Scientist: The target is a dehydrogenase, or possibly one domain of it: MSTDPRVALSVLISCLEEHLSAVAANRGARDASVSAAFLAVADSYEEYEDALYESYAEFLPLTVADEDDDDDPYDPDGLNDGGGN

The starting nanobody, numbered sequentially along its chain, is: QVQLQESGGGLVQAGGSLRLSCAASGRTDGLRKMGWFRQAPGKEREFVAAVNLKGGTTYYADSVKGRFTISRDNAKNTVFLQMNSLKPEDTAVYYCAGRVLTLSSEFRGWREYWGKGTQVTVSS

Here is the predicted structure of the unmutated complex.
Amino acid sequence: MSTDPRVALSVLISCLEEHLSAVAANRGARDASVSAAFLAVADSYEEYEDALYESYAEFLPLTVADEDDDDDPYDPDGLNDGGGN
Amino acid sequence: QVQLQESGGGLVQAGGSLRLSCAASGRTDGLRKMGWFRQAPGKEREFVAAVNLKGGTTYYADSVKGRFTISRDNAKNTVFLQMNSLKPEDTAVYYCAGRVLTLSSEFRGWREYWGKGTQVTVSS
Repeated sequence: MSTDPRVALSVLISCLEEHLSAVAANRGARDASVSAAFLAVADSYEEYEDALYESYAEFLPLTVADEDDDDDPYDPDGLNDGGGN
Repeated sequence: QVQLQESGGGLVQAGGSLRLSCAASGRTDGLRKMGWFRQAPGKEREFVAAVNLKGGTTYYADSVKGRFTISRDNAKNTVFLQMNSLKPEDTAVYYCAGRVLTLSSEFRGWREYWGKGTQVTVSS
């Protein structure tokens, strides 16, 4: 089922605002309300990502590549070269 | 940490088919998306296909649309890439990738994990 990208974007924006509010009121970064708001941002981001692709064949940026081995020009992104076989 | 293991690569004649598999193991509780990238010698790694593991939305690069199909077995954290009507330009190392949402007291965010790759060679 296709979600309108405008609707999905509106939900993401609301989730971001709620996350900021939870952080600002927060009694610790591990507060359950902050964690729940963080998950809602992640979920709504993915829904917007899917909606954008379904409607326009357009992508959003993915998370930065693996933190410890992406600089090897011989083995990009930390994978062995043709050694998958 | 998540480990991704590809299988199913090999040598095939143009017009043929191959089916790649990628199994995720380890700490897979935050795994949200899996997909395939490929890299031919001397070229940059390029996106091939992906699937959202929650809603099932599938993504394809224009160059493979209509020929390749990504599918999943959520019970086993495994995705498959059915590659039909293969062409010599599909020759590459195919990498499985997984996107994981981590929610721990030490880190919150997305992480990407990559398999070691499997060679696909399409001869004319």

Colleague: All structures and binding outcomes here are computed predictions, and none has been measured.

Scientist: The first trial swaps binder tyrosine 59 to threonine in CDR2 and glycine 109 to arginine in CDR3. Tyr59 hydrogen-bonds to target Asp50 and packs against Asp50, Tyr53 and Phe59, while Gly109 grazes Phe38.

Colleague: The calculation disfavors the pair and gives no reliable pose. Threonine may be too short to replace the ring, but either swap could be responsible.

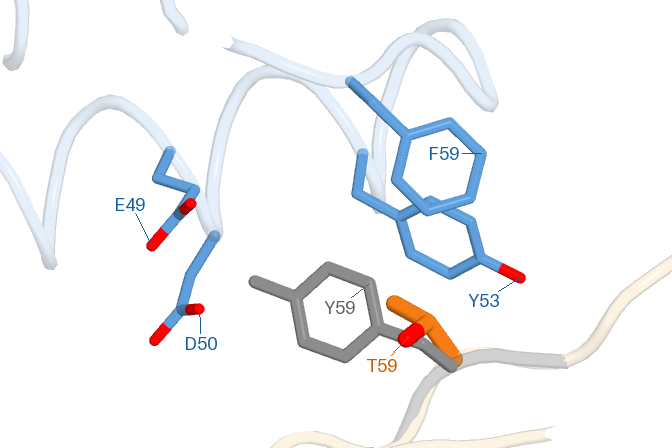
Binder tyrosine 59 to threonine near target Asp50, Tyr53 and Phe59, with the old side chain gray, the new one orange and target residues blue. Dashes in these pictures mark polar contacts in a single prediction; the text goes by what most predictions agree on, which may be fewer bonds.

Scientist: What about glycine 109 to glutamate alone, beside target Phe38?

Colleague: It makes little difference, so we keep the start. Glu109 also only brushes Phe38, though the binder shifts and its Trp110 reaches that ring.

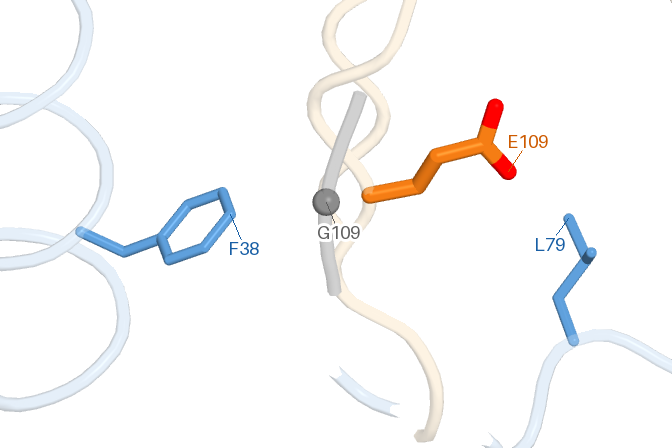
Glycine 109 to glutamate, with target Phe38 and Leu79.

Scientist: And arginine 108 to lysine? This CDR3 arginine hydrogen-bonds to target Ser35 and the Ala29 backbone, and lies against Phe38.

Colleague: The calculation has no real preference, and the start stays. Retaining a long, positive side chain may suffice, but the pose is too uncertain to tell.

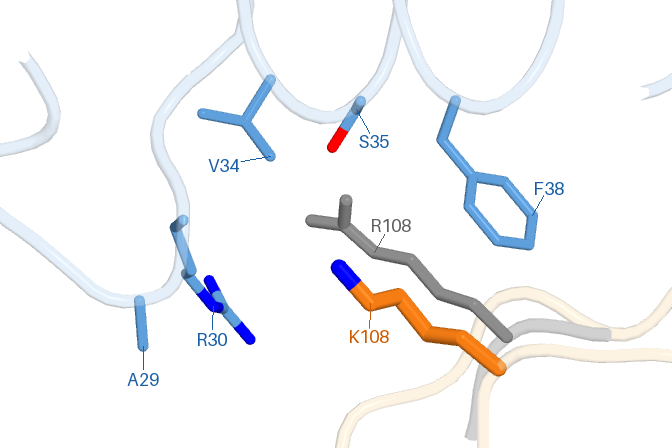
Arginine 108 to lysine, with target Ala29, Ser35 and Phe38.

Scientist: Next come asparagine 52 to isoleucine, leucine 103 to alanine, serine 105 to arginine and arginine 108 to methionine. In CDR2, Asn52 hydrogen-bonds to target Asp50. In CDR3, Leu103 rests on Phe38 and Leu39, Ser105 skims Arg30, and Arg108 holds Ala29, Ser35 and Phe38.

Colleague: The set is disfavored, with no dependable pose. Removing hydrogen-bonding groups and shrinking a hydrophobic side chain could both contribute.

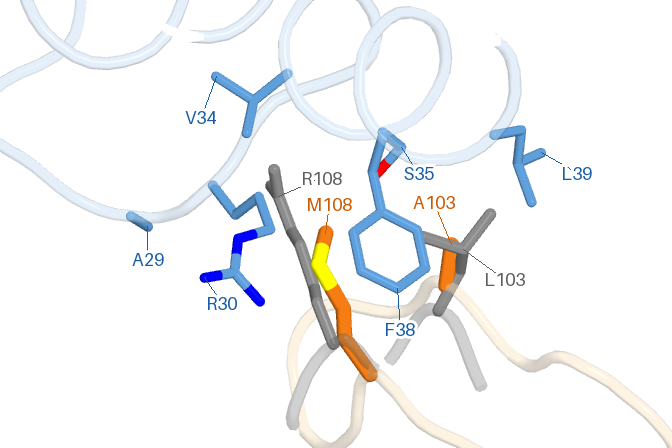
Arginine 108 to methionine and leucine 103 to alanine, with target Ser35, Phe38 and Leu39.

Scientist: How does tryptophan 110 to tyrosine fare? That CDR3 ring covers target Ala42, Tyr45 and Glu46.

Colleague: The calculation favors it, making this the working design. In a shifted pose, Tyr110 packs against Glu46 and hydrogen-bonds to it. A ring with a hydroxyl probably suits that acidic neighbor, even with less packing.

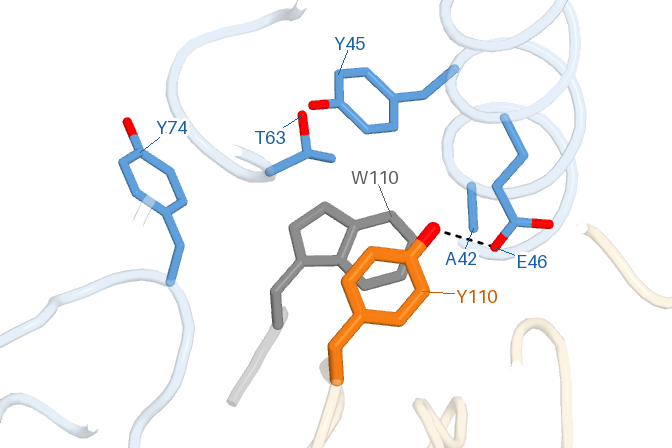
Tryptophan 110 to tyrosine, with target Ala42, Tyr45 and Glu46.

Scientist: Now serine 105 to valine, where the serine has no lasting target contact?

Colleague: The result is about level, and the swap is left out. Valine finds no partner either, although the pose moves and binder Glu112 meets target Val64.

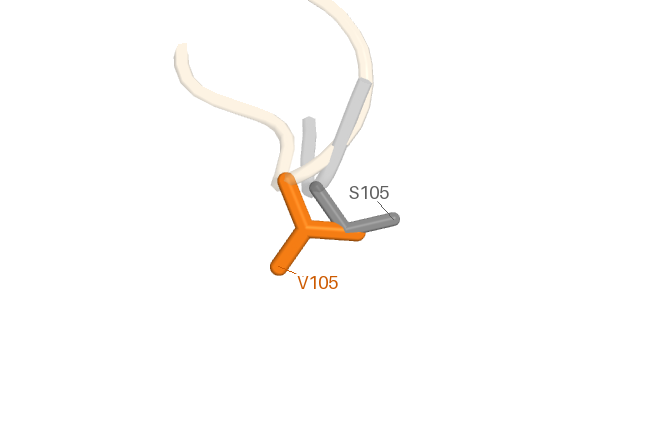
Serine 105 to valine, with no target residue close enough to draw.

Scientist: Consider asparagine 52, tyrosine 59 and serine 104 each to aspartate, plus tyrosine 110 to tryptophan. Asn52 and Tyr59 hydrogen-bond to target Asp50, Tyr110 bonds to Glu46, and CDR3's Ser104 has no steady partner.

Colleague: These are strongly disfavored, and no trustworthy pose emerges. Placing acids beside Asp50 probably causes repulsion, and the set also undoes the helpful swap at 110.

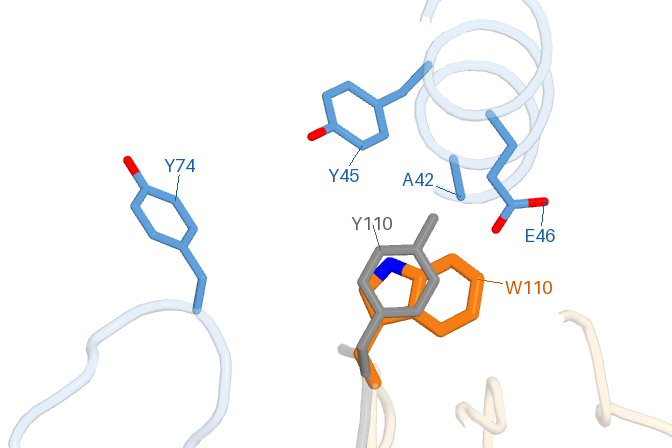
Tyrosine 110 to tryptophan, with target Ala42, Tyr45 and Glu46.

Scientist: What of leucine 103 to glycine with tyrosine 110 to asparagine? The leucine sits on target Phe38 and Leu39, the tyrosine on Glu46.

Colleague: The calculation heavily disfavors them and cannot place the binder with confidence. Plausibly, CDR3 loses too much of the bulk that covers the target helix.

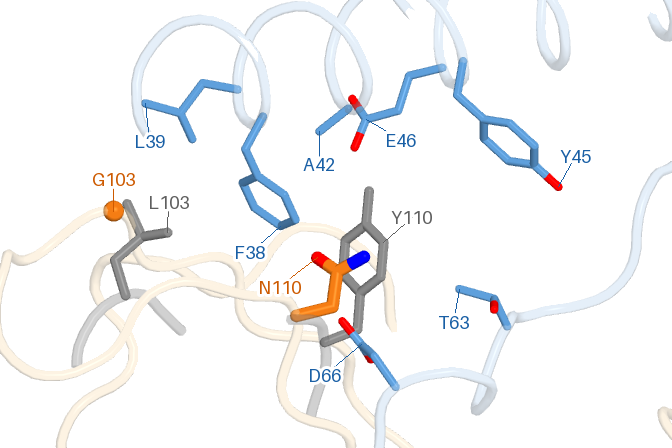
Tyrosine 110 to asparagine and leucine 103 to glycine, with target Phe38, Leu39 and Glu46.

Scientist: Then phenylalanine 107 to leucine and glutamate 112 to methionine, both in CDR3? Phe107 lacks a steady contact, and Glu112 just reaches target Asp77.

Colleague: This pair is favored and joins the working design. The pose shifts and Met112 packs against target Glu67, while Leu107 has no consistent partner. Removing a negative charge near an acidic loop may help, though neither swap is tested alone.

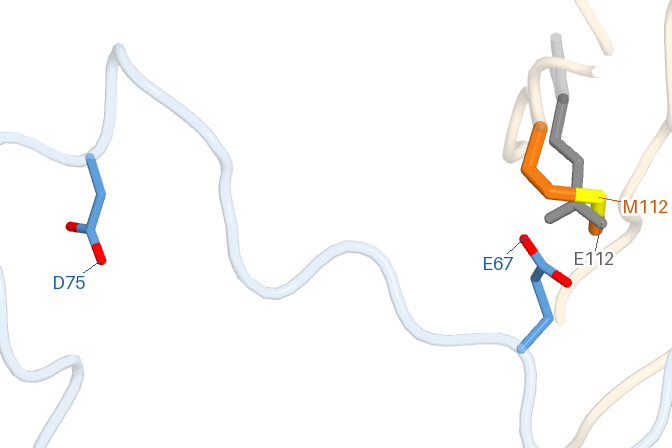
Glutamate 112 to methionine, with target Glu67 and Asp75.

Scientist: Take arginine 32 to histidine in CDR1 and glycine 55 to tyrosine in CDR2. Arg32 forms salt bridges with target Asp43 and Glu46, and Gly55 grazes Met1.

Colleague: They are sharply disfavored, leaving the pose unresolved. Histidine is shorter and mostly neutral, so it probably cannot maintain those bridges. The bulky tyrosine might also crowd the site.

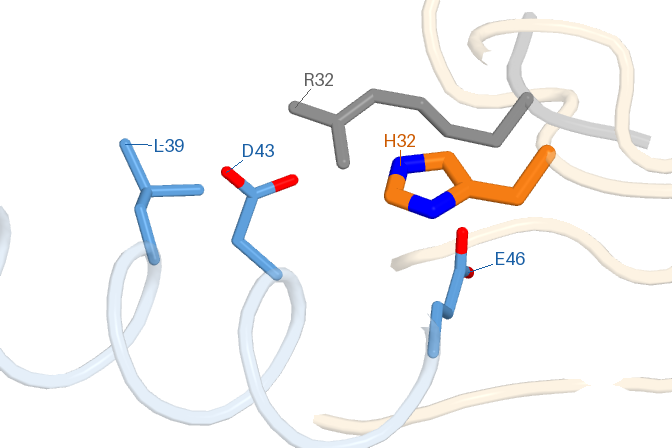
Arginine 32 to histidine, with target Asp43 and Glu46.

Scientist: And tyrosine 59 to arginine by itself? The tyrosine bonds to target Asp50 and leans on Tyr53 and Phe59.

Colleague: The calculation disfavors it. Arg59 still packs on both rings, but the hydrogen bond goes. As the pose moves, binder Lys33 gains a salt bridge to Asp50, while binder Phe47, Asn52 and Thr57 lose packing against Phe59, Asp50 and Glu54, respectively. Tyrosine's shape and hydroxyl seem to matter more than added positive charge.

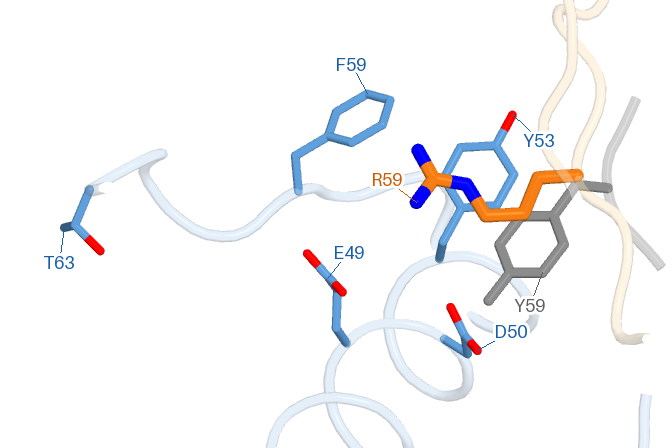
Tyrosine 59 to arginine, with target Asp50, Tyr53 and Phe59.

Scientist: Suppose tyrosine 59 to arginine comes with asparagine 52 to histidine, threonine 57 to asparagine and tyrosine 110 to arginine. Asn52 and Tyr59 bond to target Asp50, and Tyr110 to Glu46. CDR2's Thr57 bonds to Ser2 and packs against Asp50 and Glu54.

Colleague: That combination is strongly disfavored, without a credible pose. Arg59 already costs something alone, and disturbing more of the contacts around Asp50 and Glu46 may compound it.

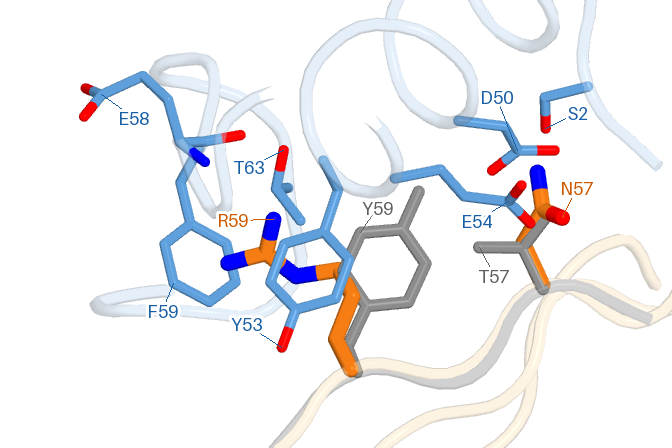
Tyrosine 59 to arginine and threonine 57 to asparagine, with target Asp50, Tyr53 and Glu54.

Scientist: How about lysine 54 to arginine, leucine 103 to serine, glycine 109 to serine and tyrosine 110 to phenylalanine? CDR2's Lys54 now only brushes target Asp43, as Gly109 does Phe38. Leu103 covers Phe38 and Leu39, and Tyr110 bonds to Glu46.

Colleague: The group is disfavored. In the shifted pose, binder Arg54 and Arg99 gain salt bridges to Asp43 and Glu46, respectively, and Arg108 bonds to Ser35. Ser109 still grazes Phe38. However, Ser103 hardly reaches Leu39, and Phe110 packs against Ala42, Tyr45 and Glu46 without a hydrogen bond. Those losses may outweigh the gains.

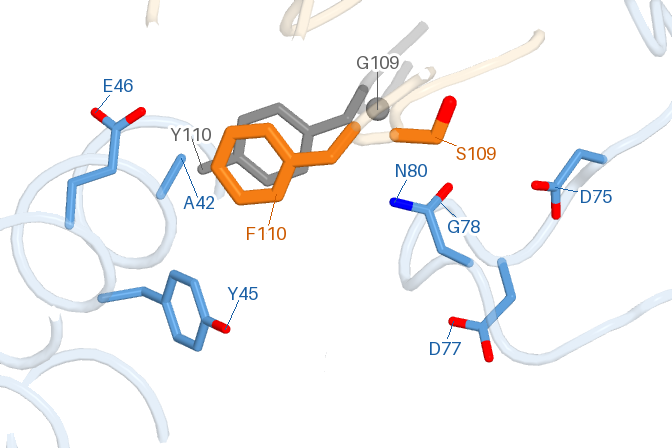
Tyrosine 110 to phenylalanine and glycine 109 to serine, with target Ala42, Tyr45 and Glu46.

Scientist: What happens with serine 105 to proline? The serine lightly touches target Arg30.

Colleague: The calculation is indifferent, so the working design stands. The pose shifts, and proline makes no stable contact.

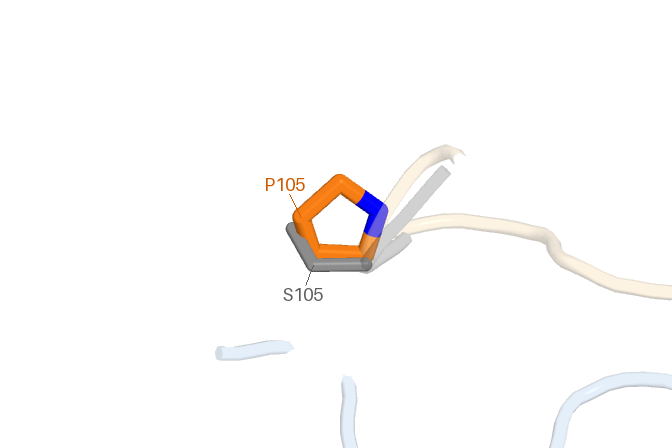
Serine 105 to proline, with no target residue close enough to draw.

Scientist: And glycine 30 to arginine in CDR1, with methionine 112 to glutamate? Gly30 has no regular partner, and Met112 lies against target Glu67.

Colleague: The calculation disfavors this pair. The binder moves, its Arg30 merely skims target Asn80, and Glu112 loses the Glu67 contact. That fits an acid being unwelcome at 112, though the arginine could share the blame.

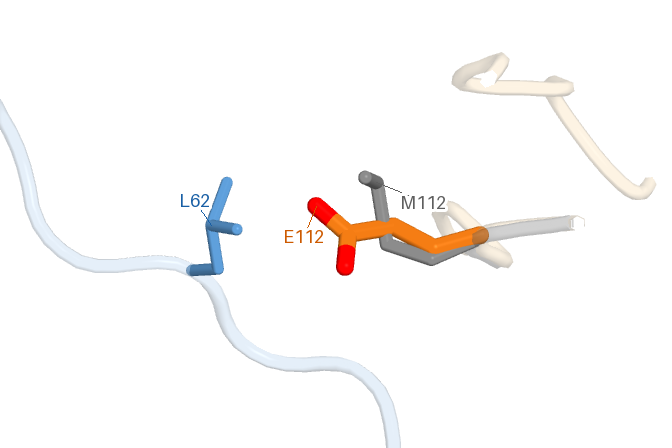
Methionine 112 to glutamate, with target Leu62.

Scientist: Now glycine 55 to serine, threonine 57 to valine and threonine 58 to methionine in CDR2, with serine 105 to proline. Gly55, Thr58 and Ser105 graze target Met1, Tyr53 and Arg30, respectively. Thr57 bonds to Ser2 and rests on Asp50 and Glu54.

Colleague: These are strongly favored and become the working design. With the pose shifted, Ser55 hydrogen-bonds to Asp50, and binder Tyr59 adds a bond to the Glu49 backbone. Val57 retains the packing without the Ser2 bond, Met58 still grazes Tyr53, and Pro105 settles against Ala29 and Arg30. Proline alone changes little, so the gain probably involves CDR2, but no single swap can be credited.

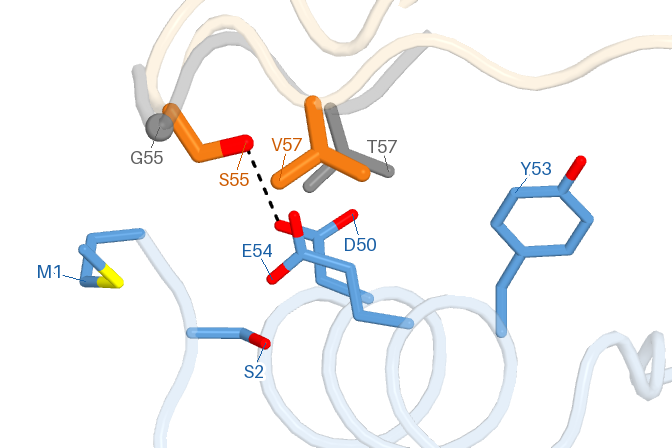
Threonine 57 to valine and glycine 55 to serine, with target Ser2, Asp50 and Glu54.

Scientist: Which design is best overall?

Colleague: That one, which the calculation favors far above the start, with moderate confidence in its interface: QVQLQESGGGLVQAGGSLRLSCAASGRTDGLRKMGWFRQAPGKEREFVAAVNLKSGVMYYADSVKGRFTISRDNAKNTVFLQMNSLKPEDTAVYYCAGRVLTLSPELRGYRMYWGKGTQVTVSS

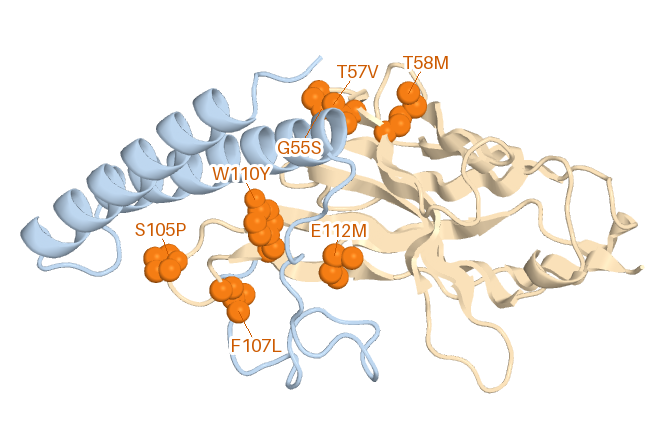
The final complex, with the target pale blue, the binder pale orange and side chains that differ from the start as orange spheres.

Scientist: So what does this target want from a binder?

Colleague: The predictions favor positive side chains facing its acidic helix: binder Arg32 at target Asp43 and Glu46, and Lys33 and Arg99 at Glu49. Around target Asp50 they favor neutral hydrogen-bond donors, namely Asn52, Ser55 and Tyr59, with Val57 packed alongside and Tyr59 also resting on target Tyr53 and Phe59.

In CDR3, they favor hydrophobic leucines, with Leu101 on target Ala42 and Leu103 on Phe38 and Leu39, plus Tyr110 bonding to Glu46. Binder position 105 tolerates several side chains, and 109 accepts glutamate.

The predictions argue against arginine at binder position 59. Less certainly, since these swaps come in groups, they discourage acids near target Asp50 or at binder position 112, shrinking Leu103, and giving up Arg32 or the hydroxyl of Tyr110.